# Exploring a minibinder against a Streptomyces transcobalamin-like protein

The target is the transcobalamin-like C-terminal domain-containing protein from Streptomyces, possibly a single domain of it.

Target sequence: MAGVLLLPLALGAAPPVGAEGSTAAVRVAVTGGSYTASVGLVRTGPRTLFGGFYCAADGISPTPLTALVDADEIYGLGGVQARWDTATQDYVVTEIHGDAASGTKKWNAYVNEKKITKGPCHTAIKGGDKVRWTLE

Starting binder sequence: NSYFKQILSYLEELQTVPDELVPDYMEMIFRLLTRKAKKEFPNSKKFKELKKFYGNEYEKILEEKDIEKKKKAFDKMVKEFMDELKKI

Predicted starting complex, target first:
């Protein structure tokens, strides 16, 4: 055997990580605003977002936020806006598809139907994960 | 074109992904190509014509029931689309 790993996730995790972090193929959905979609599959990895801060869990893993931004690039979600929160050292998503967070509703992320407990750039995702962003 | 290299890499991955992921990979690849090409040719009448034509070809490929024939037809269609985009 030529030592080739046959698992797609191994290819997504291993080869792109030279000086960069890992990538993963995940599904993204957006719900709860005027726009609701099972958006689709993205291959996402760590990167600087919004011309601001590097977004990577543990410095190497893709996150719910990198997945959301890549989904916007691929499928056209009408834009993603976020602000940096210095207290948490993470982004807070303020708007997707023109649906802005307000005093009563926030954009929250779920991974495999579990609400994240770390921030959007501090939560690792892996191949096969389902990422959902919800205005609630 | 850095996005052409990315598309070719994803086409290679498509050949080995589990069958149930094939439609998702095809959609990801086609959407990535069309959005990147739209950014490169935002006002091109030729791009609009190519997107419409290959969008129809994509829908026909989705109807193929043989997964290996579907992947082969999609690979060929995407490469033809990229070749046509190079002519703009």
């Amino acid at each position: 055997m030529a030592g080739v790993l046959l698992l797609p996730l191994a290819l997504g995790a291993a080869p792109p990580v030279g000086a960069e972090g890992s990538t993963a193929a995940v599904r993204v959905a957006v719900t709860g605003g005027s726009y609701t979609a099972s958006v689709g599959l993205v291959r996402t990895g760590p990167r600087t977002l919004f011309g601001g801060f590097y977004c990577a869990a543990d410095g190497i893993s893709p996150t719910p936020l990198t997945a959301l931004v890549d989904a916007d690039e691929i499928y056209g979600l009408g834009g993603v806006q976020a602000r940096w929160d210095t207290a948490t050292q993470d982004y807070v998503v303020t708007e997707i598809h023109g649906d802005a967070a307000s005093g009563t509703k926030k954009w929250n992320a779920y991974v495999n139907e579990k609400k994240i407990t770390k921030g959007p750039c501090h939560t690792a995702i892996k191949g096969g994960d389902k990422v959902r962003w919800t205005l609630e | 074109n850095s996005y052409f290299k990315q598309i070719l890499s994803y086409l290679e991955e498509l050949q080995t992904v589990p069958d149930e992921l094939v439609p998702d990979y095809m959609e990801m690849i086609f959407r990535l190509l069309t959005r990147k090409a739209k950014k490169e040719f935002p006002n091109s009448k030729k791009f609009k014509e190519l997107k419409k034509f290959y969008g129809n070809e994509y829908e026909k490929i989705l109807e193929e029931k043989d997964i290996e024939k579907k992947k082969k037809a999609f690979d060929k269609m995407v490469k033809e689309f990229m070749d046509e985009l190079k002519k703009i």

All structures and binding outcomes here come from computation rather than measurement.

## 1. What does D24E do in the binder's second helix?

Prediction: Predicted affinity stays about the same, and the parent sequence (the best design so far) is kept. Both Asp24 and Glu24 form a salt bridge with target Arg27 and rest against target Leu41. The site apparently accepts an acid of either length.

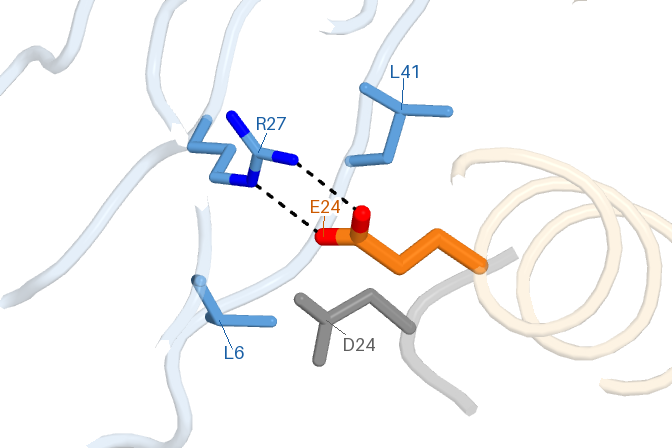
D24E beside target Leu6, Arg27 and Leu41, with the old side chain gray, the new one orange and target residues blue. Throughout, dashed lines are the polar contacts of just the one model drawn; the text follows the consensus of the predictions, so the two can differ.

## 2. How does Y25L, one position along, fare?

Prediction: The mutant is a poorer predicted binder and is dropped. Binder Tyr25 lies against target Leu41 and hydrogen-bonds to target Arg43. With leucine, the complex cannot be modelled reliably, so hydrophobicity alone may not make up for the ring and its hydroxyl.

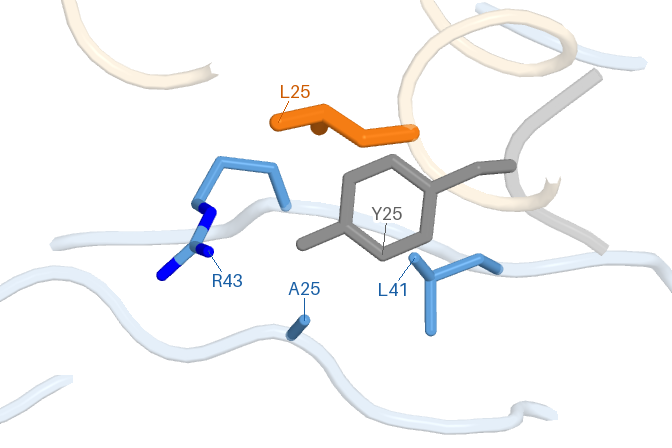
Y25L with target Ala25, Leu41 and Arg43.

## 3. What happens when L32E and R35H are combined in helix 2?

Prediction: The modelled interaction is about as strong as before, and neither replacement is kept. Binder Leu32 only grazes target Ile74, and Glu32 makes similarly faint contact with target Arg43 and Ile74. Binder Arg35 hydrogen-bonds to the backbone of target Glu73 and leans on Ile74 and Tyr75, whereas His35 rests against Glu73 and Ile74. The binder also shifts, and its Met28 loses touch with target Val42.

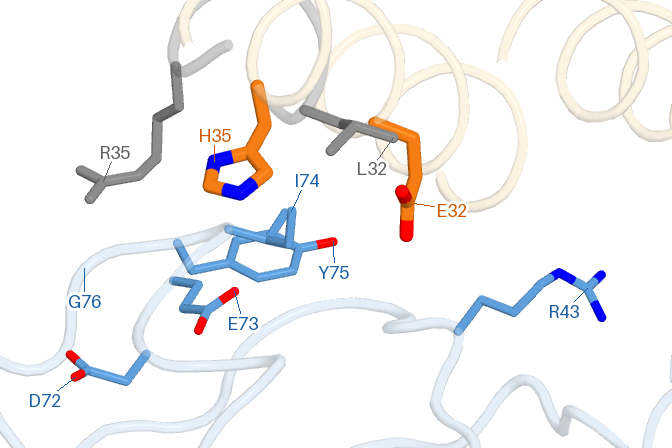
L32E and R35H with target Arg43 and the stretch from Asp72 to Gly76.

## 4. What is the effect of E27F in helix 2?

Prediction: Predicted affinity holds level, so Glu27 stays in the binder. Either side chain sits against target Tyr75. Binder Leu32 gains contact with target Ile74, while binder Arg35 loses both its Ile74 contact and its hydrogen bond to the target backbone. These changes may offset each other.

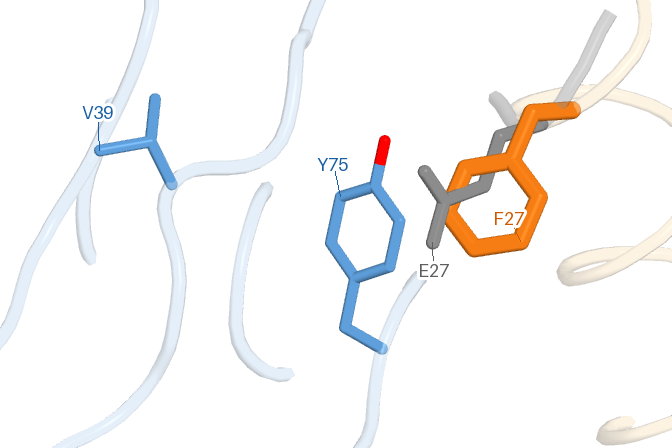
E27F near target Val39 and Tyr75.

## 5. How does K39N, further along helix 2, compare?

Prediction: It is a comparable predicted binder, and the parent sequence stands. Binder Lys39 forms a salt bridge with target Glu73, while Asn39 has no consistent partner on the target. That charge pair seems dispensable.

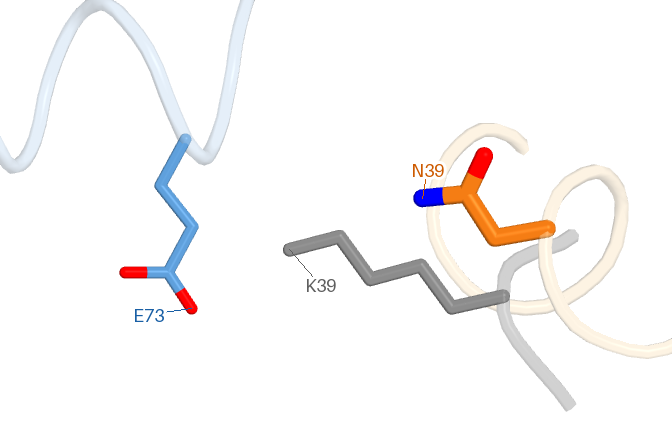
K39N and target Glu73.

## 6. What follows from E13F in helix 1?

Prediction: Predicted affinity falls, and the replacement is discarded. Binder Glu13 makes a salt bridge with target Arg43, which uncharged phenylalanine cannot do. That loss is a plausible cause, though the mutant's placement is too uncertain to read new contacts.

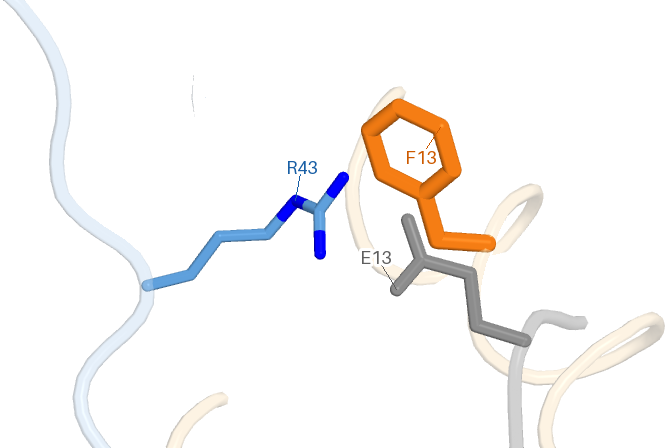
E13F next to target Arg43.

## 7. What does Y25Q do in helix 2?

Prediction: The modelled interaction gets much weaker, so the binder keeps Tyr25. No dependable binding arrangement emerges. Glutamine can form hydrogen bonds but lacks the broad ring that meets target Leu41. Taken with Y25L, this suggests that nonpolar surface matters here, and that tyrosine usefully pairs it with a polar tip.

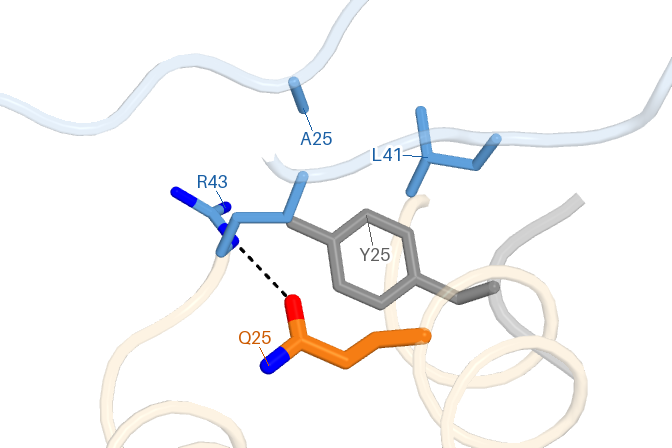
Y25Q among target Ala25, Leu41 and Arg43.

## 8. How do R31E and R35H behave together in helix 2?

Prediction: This is a far poorer predicted binder, and both replacements are dropped. In the parent sequence, Arg31 and Arg35 lie along target Ile74 and Tyr75, with Arg35 also bonding to the target backbone. The mutant finds no convincing fit. A new acid in the vicinity of target Asp72 and Glu73 could be repelled, and R35H is tolerated alongside L32E, so suspicion falls on R31E, although it is never tested alone.

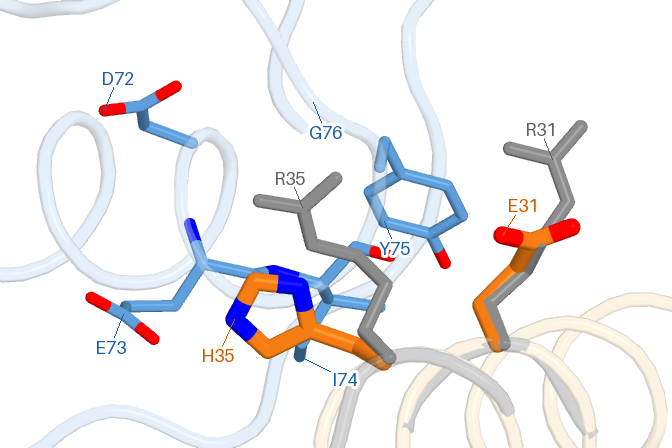
R31E and R35H laid onto the parent sequence's pose, with target Asp72 through Gly76.

## 9. What comes of K39P in helix 2?

Prediction: Predicted affinity falls, leaving the parent sequence in place. Binder Lys39's salt bridge to target Glu73 is removed, and the binding mode becomes uncertain. Since asparagine gives up that bridge at no evident cost, proline's tendency to disrupt helices is the likelier cause.

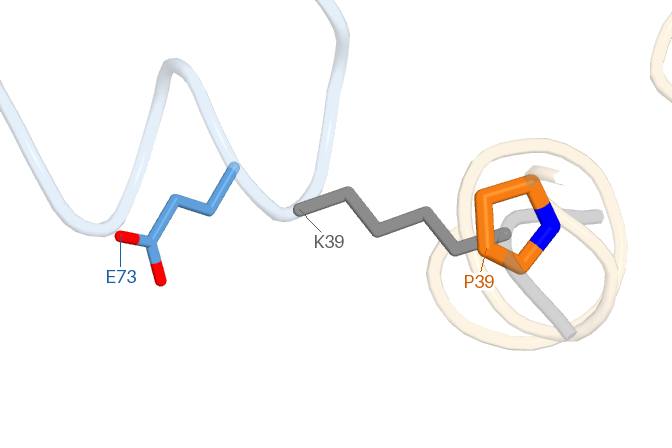
K39P beside target Glu73.

## 10. How does Y10E in helix 1 turn out?

Prediction: The modelled interaction barely changes in strength, and the mutant is not adopted. Like binder Tyr10, Glu10 lies against target Arg43, and it adds a salt bridge there. Binder Met28 also reaches Arg43, but binder Arg35 loses contact with target Tyr75. An extra charge pair need not bring a net gain.

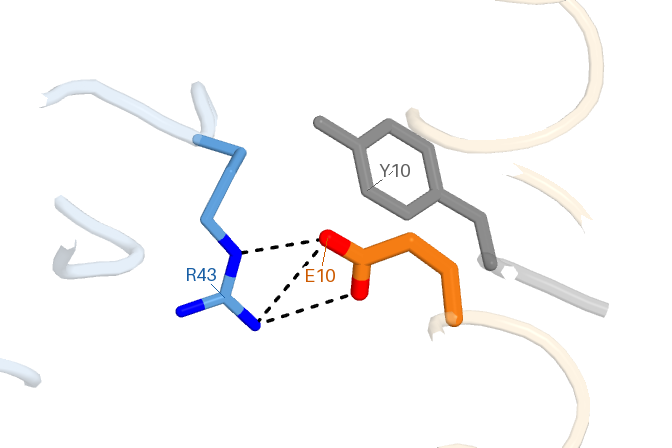
Y10E with target Arg43.

## 11. What is the result of E13D in helix 1?

Prediction: Predicted affinity rises, and this mutant becomes the parent sequence. Binder Asp13 keeps the salt bridge to target Arg43 and also nestles against it. Binder Ser9 gains a hydrogen bond to that arginine, binder Met28 gains contact with it, and binder Leu32 meets target Ile74. Binder Glu27 and Met28 let go of target Tyr75 and Leu41, respectively. The shorter acid may let the binder close more snugly around Arg43.

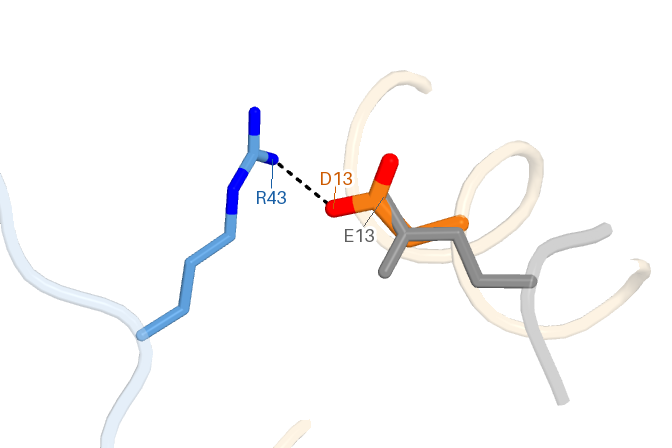
E13D alongside target Arg43.

## 12. What does M28W do in helix 2?

Prediction: Predicted affinity falls sharply, so methionine is retained. Binder Met28 sits against target Val42, Arg43 and Ile74, in the middle of the interface. The mutant has no trustworthy docked structure, perhaps because a bulky, rigid ring cannot fit where a flexible chain does.

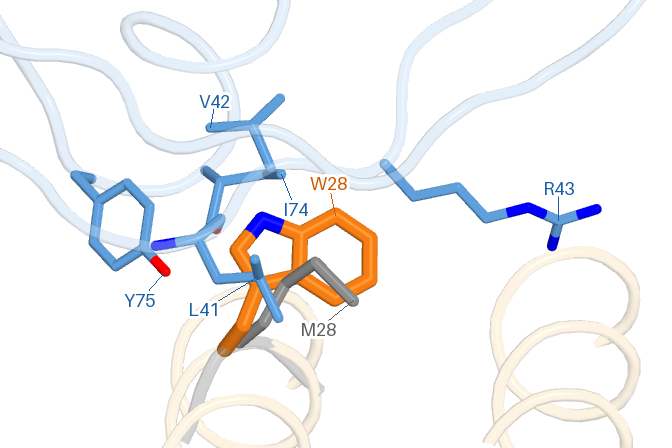
M28W superimposed on the parent sequence's pose, with target Leu41, Val42, Arg43, Ile74 and Tyr75.

## 13. How does R31S in helix 2 fare?

Prediction: The mutant is a better predicted binder, and R31S is carried forward with E13D. Binder Arg31 and Ser31 both touch target Tyr75, so the contacts do not explain the gain.

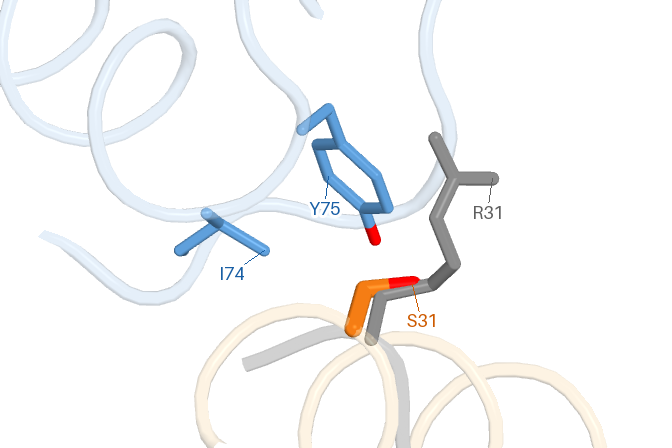
R31S near target Ile74 and Tyr75.

## 14. What happens with L32Y and K36Q together in helix 2?

Prediction: The modelled interaction gets much stronger, and both replacements join the parent sequence. Binder Leu32 touches target Ile74, while the larger Tyr32 covers Glu73 as well. Binder Lys36's salt bridge with target Glu73 gives way to a hydrogen bond from Gln36 to that residue's backbone. Binder Met28 regains target Leu41, and binder Arg35 adds a hydrogen bond to the backbone of target Asp72. A closer fit to this target helix may be responsible, but neither replacement can be credited alone.

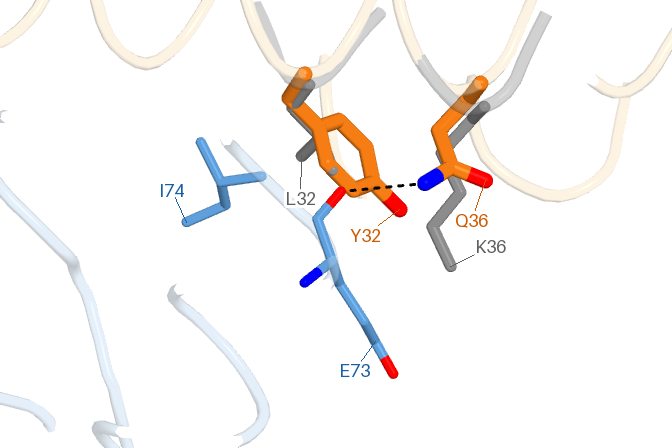
L32Y and K36Q with target Glu73 and Ile74.

## 15. What is the effect of S31I in helix 2?

Prediction: Predicted affinity is essentially unchanged, and the binder keeps Ser31. Isoleucine touches target Tyr75, as serine does. Binder Tyr25 gains contact with target Arg43, while binder Arg35 trades a backbone hydrogen bond at target Asp72 for one at Ile74 and loses target Gly76. Extra hydrophobic bulk seems to add little here.

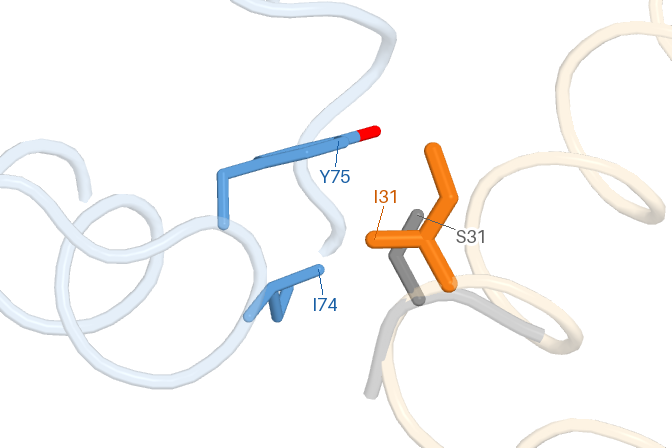
S31I beside target Ile74 and Tyr75.

## 16. How does R35N in helix 2 compare?

Prediction: It is about as good a predicted binder as the parent sequence, which is retained. Binder Asn35 preserves Arg35's hydrogen bonds to the backbone of target Asp72 and Glu73, and rests on target Ile74 instead of Tyr75 and Gly76. Binder Tyr32 gains a backbone-to-backbone hydrogen bond with target Ile74. A positive charge appears unnecessary at position 35.

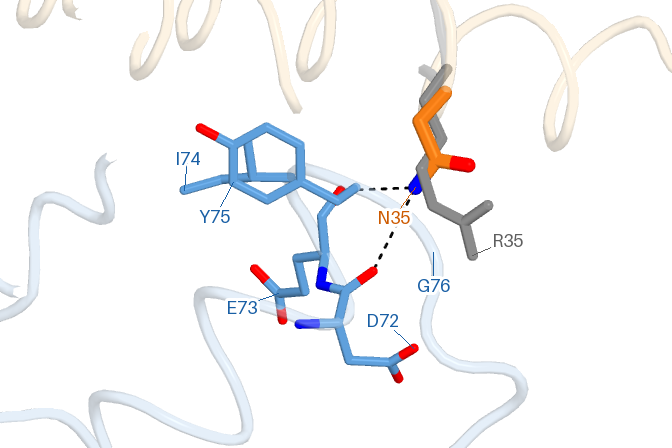
R35N with target Asp72 through Gly76.

## Which design comes out best, and what does this target want?

The best design carries E13D, R31S, L32Y and K36Q. It is a far better predicted binder than the starting design, and its interface is modelled with confidence.

Final binder sequence: NSYFKQILSYLEDLQTVPDELVPDYMEMIFSYLTRQAKKEFPNSKKFKELKKFYGNEYEKILEEKDIEKKKKAFDKMVKEFMDELKKI

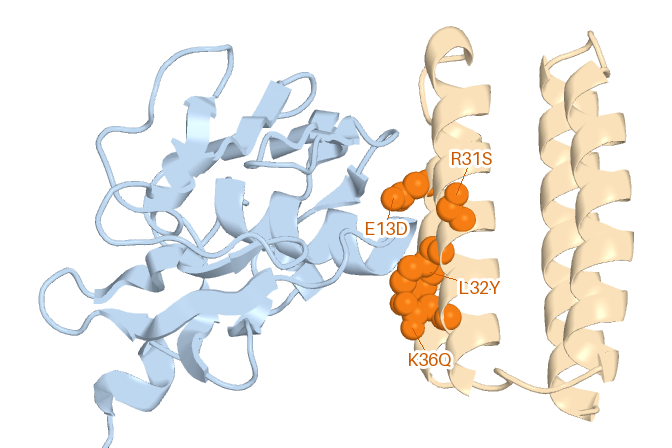
The whole final complex, with the target pale blue, the binder pale orange and the side chains that differ from the start as orange spheres.

The predictions favor surrounding target Arg43 with a short acid at binder position 13, supported by binder Ser9, Tyr10 and a flexible Met28 that also reaches target Leu41, Val42 and Ile74. They favor tyrosine at binder position 25 against target Leu41, while either acid at position 24 pairs with target Arg27.

Along target Asp72 to Gly76, the predictions favor the binder's Tyr32 and Gln36 as a pair, offering an aromatic surface and a hydrogen bond to the backbone. Arginine or asparagine at binder position 35 also bonds to that backbone, and uncharged serine or isoleucine suits position 31.

On the same computed evidence, a binder should avoid phenylalanine at 13, leucine or glutamine at 25, tryptophan at 28, proline at 39, and glutamate at 31 combined with histidine at 35.